The target is the beta subunit of archaeal GimC: MDQKNNNSMMETQMLQQQMQNLMMQKENTRLQLLDLENAIKEVKDAKGEVYKTSGIVFIKSDKDKILKDLEEKKNDLDIRMKSLDKREETFKNQIMDTQQKE

The starting design is a 94-residue minibinder: SDDDDEPGLLIIIDAEDAPPARARRMARRLAALTSVTFLDDDGDEVTYTLRIRKVIEAPGFYIFMRRATRDDGGDVDADTVRTFLAALHAAVDN

The site combines a target strand, around Y51 to T53, with two neighbouring helices. The binder's first strand pairs with that strand through the backbones of its L10 and I12. Binder K54, I56, P59, F61 and M65 lie against the helices, while the binder's second helix covers target Y51 and F58.

All structures and outcomes here come from computational prediction, and none has been measured. Each variant is built from, and compared with, the best design so far, called the working design.

## Variant 1

D14F/G60F/L88I is a poorer predicted binder than the start. Binder D14, on the first strand, normally forms a salt bridge with target K52, which phenylalanine cannot do. The other replacements put a bulky ring in a loop near target K73 and reshape a helix side chain that touches target F58. Any of these could hurt, and the variant cannot be placed reliably enough to tell which.

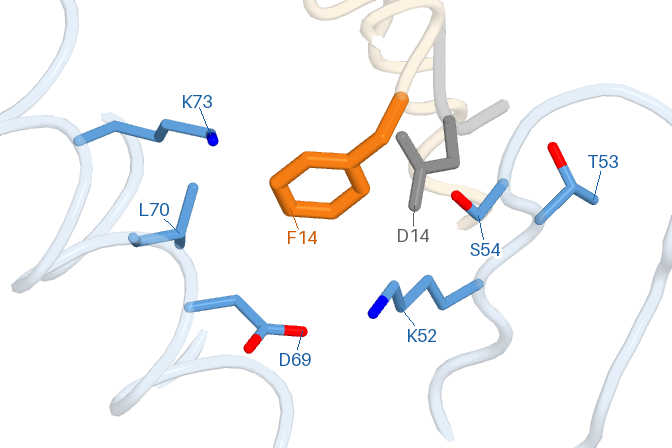
D14F is shown near target K52, T53 and D69, with the old side chain gray, the new one orange and target residues blue. These views use one predicted model apiece and draw its polar contacts as dashes; the discussion ignores those that don't recur across predictions.

## Variant 2

P7Q/L88G underperforms severely in silico, and its position on the target is uncertain. Binder P7, in a loop, only grazes target K47, whereas binder L88 rests on target F58. Glycine removes that nonpolar side chain and tends to destabilize helices, making it the likelier cause.

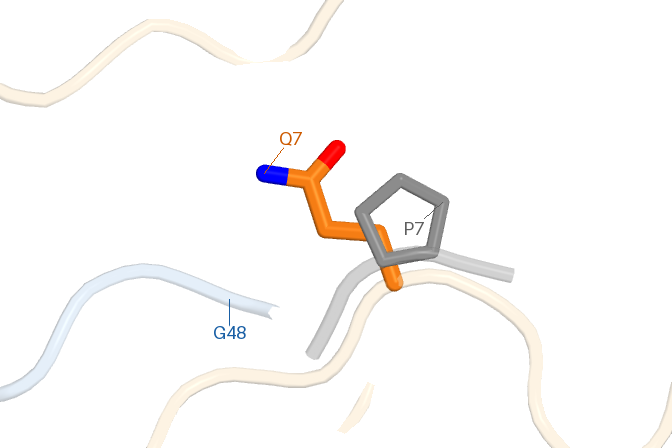
P7Q is shown beside target G48.

## Variant 3

A58V/H89A outperforms the start in silico and becomes the working design. On the binder's third strand, A58 scarcely reaches the target helix, but valine settles against its D35 and L36. On the binder's second helix, A89 keeps contact with target F58 while giving up histidine's contacts with target I56 and V57, including a hydrogen bond. Binder P59 also gains a backbone hydrogen bond to target K73. Closer packing along the helices may explain the gain, though either replacement could contribute.

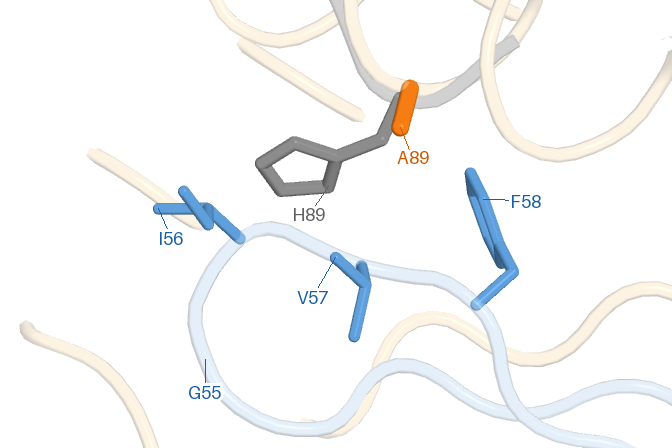
H89A is shown with target I56, V57 and F58.

## Variant 4

L10P/F61K is a much poorer predicted binder. Proline lacks the amide hydrogen used in strand pairing, and binder position 10 loses its backbone bond to target Y51. On the fourth strand, lysine gains a salt bridge to target D69 but loses the ring's contact with target K52. The binder shifts and its I12 pairs with target E49 in place of T53, suggesting that the new charge pair cannot make up for a disturbed sheet.

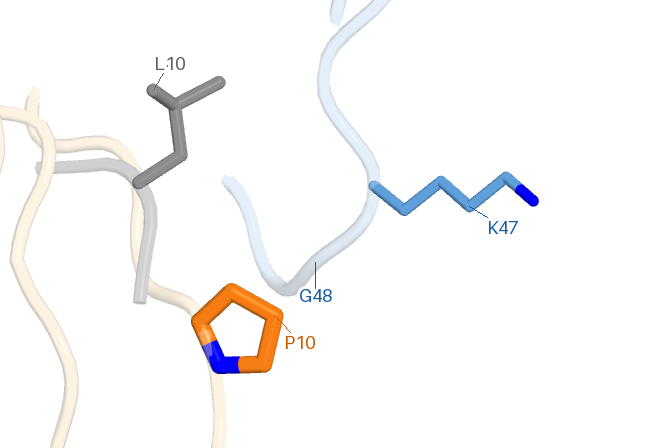
L10P is shown near target K47 and G48, with the old binder laid onto the new pose.

## Variant 5

R28E/M65F performs about the same in silico and is not kept. Binder position 28, on the first helix, has no consistent target contact with either charge. On the fourth strand, phenylalanine extends methionine's contact with target E42 to V43 and A46. Touching more of the target does not by itself guarantee a better prediction.

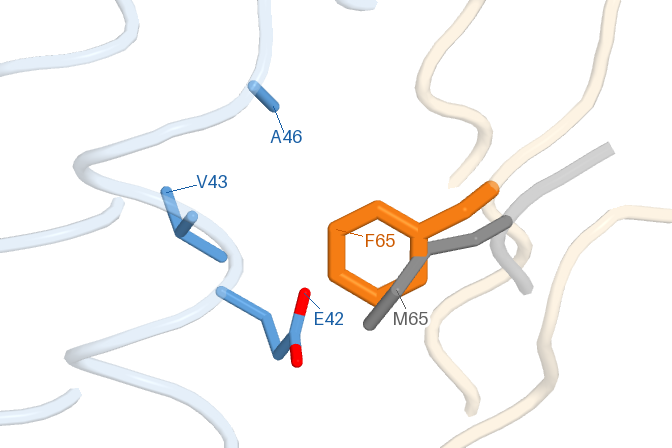
M65F is shown against target E42, V43 and A46.

## Variant 6

P59I/F61D underperforms the working design in silico. Isoleucine in the binder loop loses proline's contacts with target L36 and K73. Aspartate forms a salt bridge with target K73, but abandons the ring's packing across target K52, D69, L70 and K73. Lysines have long nonpolar stems, so this seemingly charged patch may suit a broad ring better than a small anion.

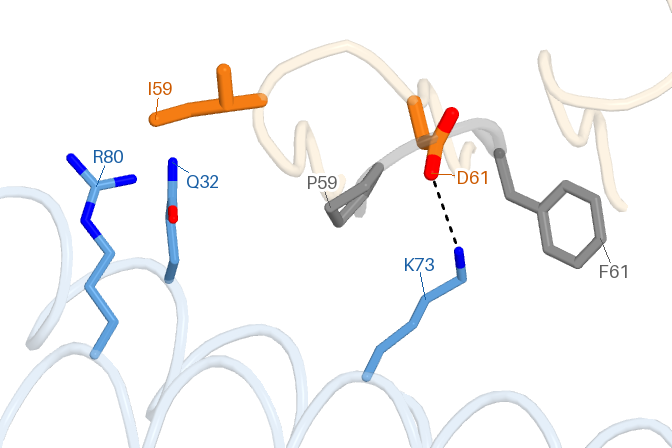
F61D and P59I are shown with target Q32, K73 and R80, with the old binder overlaid on the new pose.

## Variant 7

P7Y/I11F leaves predicted binding essentially unchanged, and the working design stays. The loop tyrosine finds no lasting partner. On the first strand, phenylalanine keeps isoleucine's contact with target F58 and adds target Y51, so there appears to be room for a ring but no evident reward.

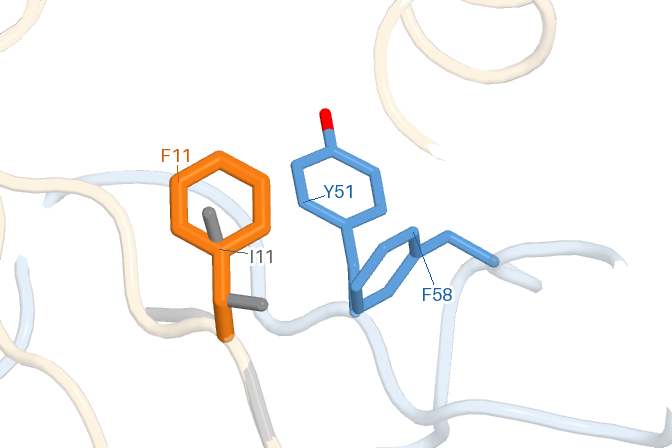
I11F is shown with target Y51 and F58.

## Variant 8

I11W/K54Y is a far poorer predicted binder, with no dependable bound arrangement. Tyrosine cannot reproduce the salt bridge from binder K54, on the third strand, to target E42. Tryptophan may also be too large for the space beside target F58, even though phenylalanine seems to fit.

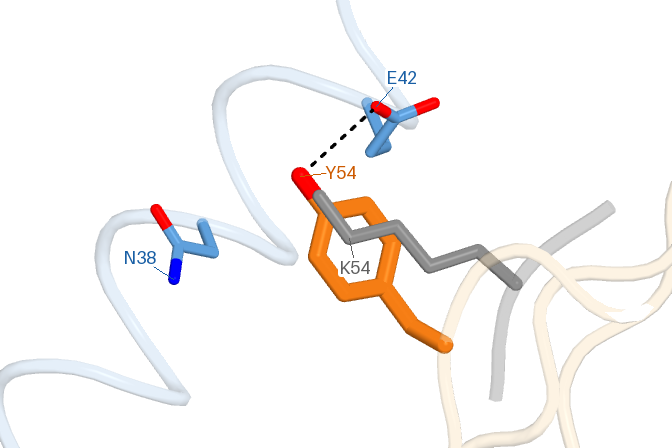
K54Y is shown near target N38 and E42.

## Variant 9

L9H/I56V underperforms by a wide margin in silico. On the first strand, histidine turns a glancing contact into a hydrogen bond with the backbone of target E49. On the third, binder I56 spans target D35, N38 and A39, while the shorter valine reaches only A39. Binder P59 and V92 also lose their packing against target L36 and F58, respectively. These losses plausibly outweigh the added hydrogen bond.

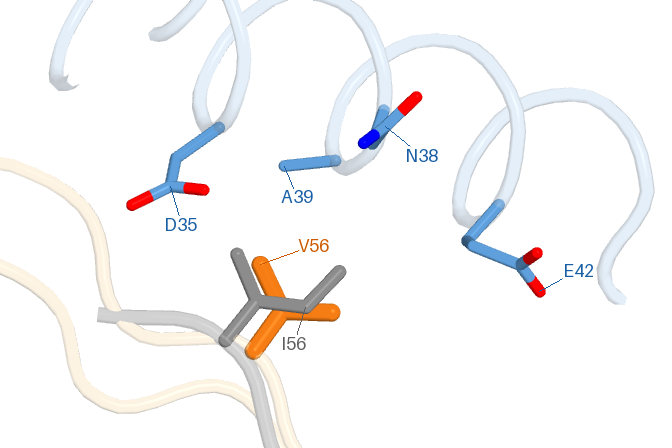
I56V is shown with target D35, N38, A39 and E42.

## Variant 10

G8D/D14E/R22K is a much poorer predicted binder. Binder D8 gains backbone bonds to target K47 and E49, while binder K22 retains little of arginine's contact with target I56. Glutamate at binder position 14 preserves the salt bridge to target K52, but its longer side chain brings negative charge close to target D69. Repulsion there is one possible cause, and shows how a conservative replacement can meet new neighbours.

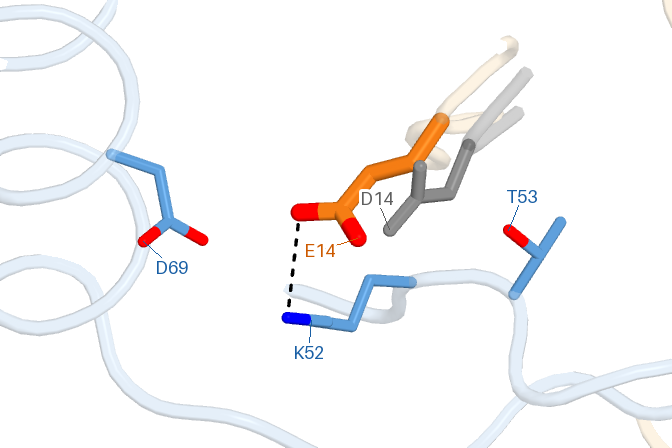
D14E is shown with target K52, T53 and D69.

## Variant 11

K54S/V58A/A89H underperforms heavily in silico and yields no trustworthy complex. It undoes both replacements of variant 3, so it amounts to the starting design with K54S alone. Since the start does have a defined interface, the salt bridge from binder K54 to target E42 probably matters.

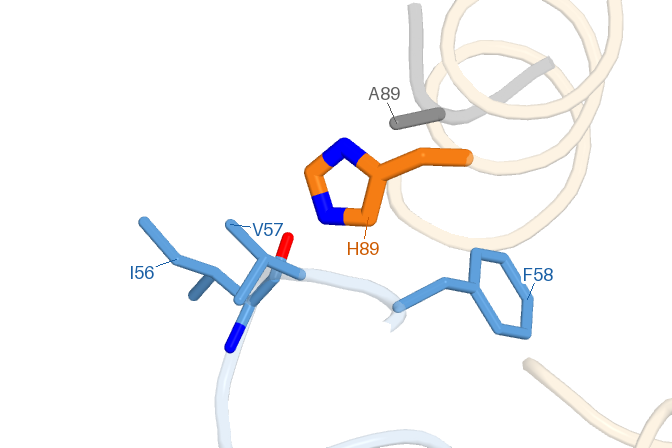
A89H is shown beside target I56, V57 and F58.

## Variant 12

With I13T/F61D, the design is a far poorer predicted binder. Threonine on the first strand adds a hydrogen bond to target T53, which isoleucine only rests against. Aspartate again trades the ring's packing for a salt bridge to target K73. The binder moves, and its L10 loses a backbone bond to target E49. As in variant 6, new polar contacts seem a poor exchange for the ring.

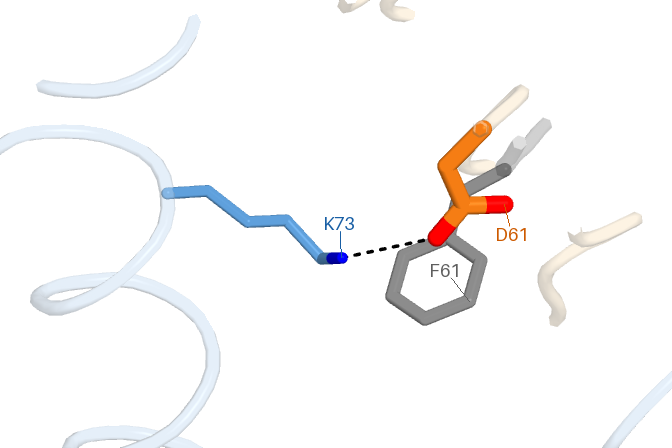
F61D is shown with target K73, with the old binder superimposed on the new pose.

## Variant 13

L10M/I12A is probably a poorer predicted binder. Both first-strand positions keep their backbone pairing. Methionine reaches farther than leucine, to target K63 and I66, while alanine loses isoleucine's contact with target I66. If the decline is real, it may reflect that lost packing or alanine's weaker preference for strands.

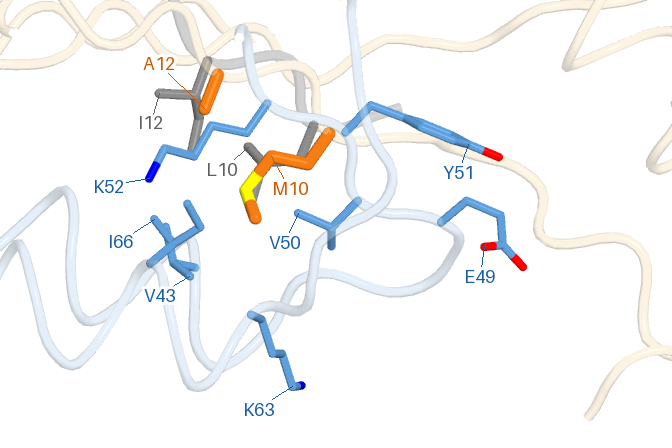
L10M and I12A are shown with target V43, V50, K52, K63 and I66.

## Variant 14

L9F/I13F/P59A strongly underperforms in silico. On the first strand, binder F9 lies more fully against target E49 and Y51 than leucine does, and binder F13 keeps the contact with target T53. The loop alanine, however, loses proline's hold on target L36 and K73. The binder shifts, and its I56 leaves target N38 and A39. A looser loop or the bulkier strand could be responsible.

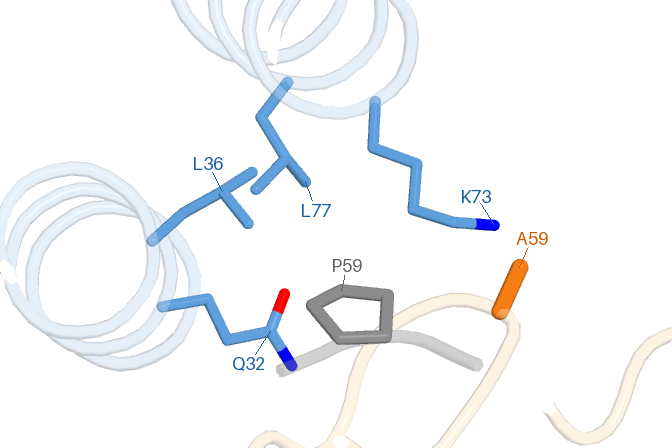
P59A is shown near target Q32, L36, K73 and L77.

## Variant 15

P59R/L85A is a much poorer predicted binder, and no convincing placement emerges. A flexible, charged arginine replaces the compact proline beside target L36. On the second helix, alanine removes most of the leucine that covers target Y51 and F58. Both replacements plausibly cost nonpolar packing.

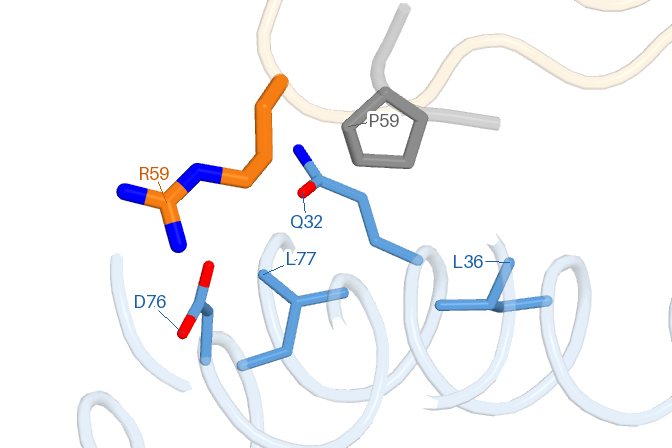
P59R is shown near target Q32, L36, D76 and L77.

## Variant 16

L10V/A18F is a better predicted binder, and both replacements join the working design. Valine, which favors strands, loses leucine's contact with target V43 but keeps target V50 and the backbone pairing. Binder M65 now touches target V43 instead. In the loop after the first strand, phenylalanine reaches target T53 and G55, where alanine has no regular contact. The gain may come from this wider interface, a steadier strand, or both.

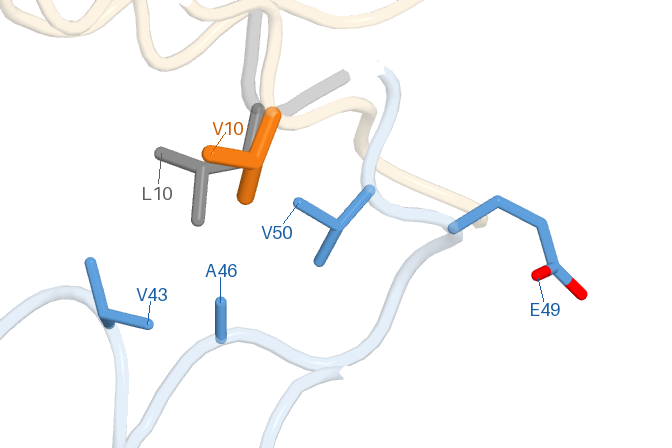
L10V is shown with target V43, A46, E49 and V50.

## Variant 17

F61Y/M65F/D93T outperforms the working design in silico and takes its place. Tyrosine keeps the ring's packing and adds a hydrogen bond to target D69. Binder F65 touches target E42 and V43, as methionine does, and threonine at the end of the second helix meets target I56, which aspartate does not. Unlike lysine or aspartate at binder position 61, tyrosine adds a polar bond without sacrificing the ring. That is a plausible benefit, although its share cannot be separated from the others.

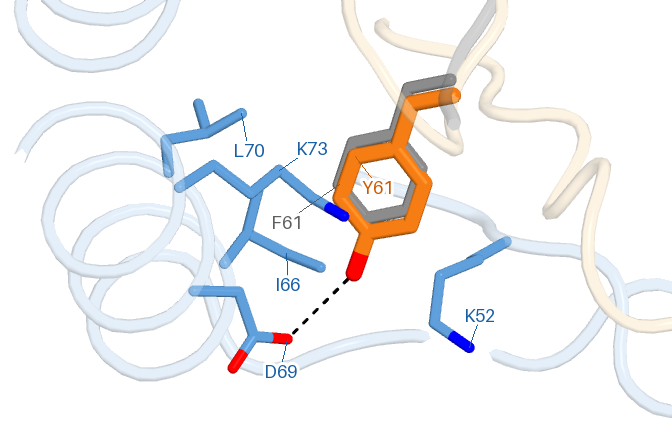
F61Y is shown among target K52, I66, D69, L70 and K73.

## Variant 18

Y61F/L85S underperforms in silico and is not kept. Phenylalanine retains the packing but drops the hydrogen bond to target D69. Serine bonds to the backbone of target F58, yet gives up leucine's cover of target Y51 and F58. Either loss could explain the result, and variant 15 is also consistent with a need for nonpolar bulk at binder position 85.

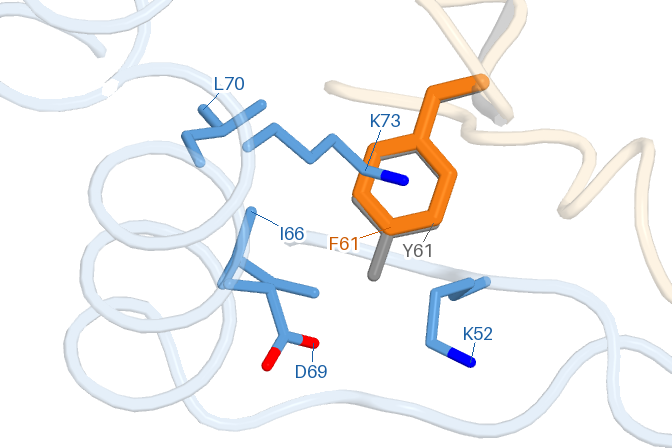
Y61F is shown among target K52, I66, D69, L70 and K73.

## The final design

Variant 17 is the best overall and a far better predicted binder than the start. It carries L10V/A18F/A58V/F61Y/M65F/H89A/D93T.

Its sequence is: SDDDDEPGLVIIIDAEDFPPARARRMARRLAALTSVTFLDDDGDEVTYTLRIRKVIEVPGYYIFFRRATRDDGGDVDADTVRTFLAALAAAVTN

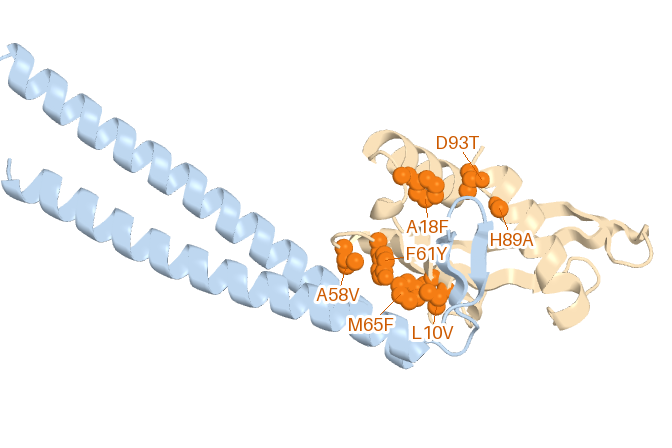
The final complex is shown with the target pale blue, the binder pale orange and the side chains that differ from the start as orange spheres.

## What the target wants

Because the replacements come in groups, preferences at single positions are inferences. The predictions favor a first strand that pairs with target E49, Y51 and T53, with branched nonpolar side chains at binder positions 10 and 12. A short acidic residue at binder position 14 meets target K52, and an aromatic residue at 18 extends the interface over target T53 and G55.

Along the target helices, they favor lysine at binder position 54 opposite target E42, followed by the nonpolar binder residues I56, V58 and P59. Binder position 61 does best with a ring, and the best design has a tyrosine there that also bonds to target D69. Methionine and phenylalanine both serve at binder position 65. Over target Y51 and F58, the favored second helix keeps leucines at 85 and 88, with alanine sufficient at 89.

The predictions disfavor proline in the pairing strand, a longer or nonpolar residue at binder position 14, a charge at 61, loss of binder K54 or P59, and smaller side chains at 56, 85 or 88. New hydrogen bonds and salt bridges appear worthwhile only when the surrounding packing survives.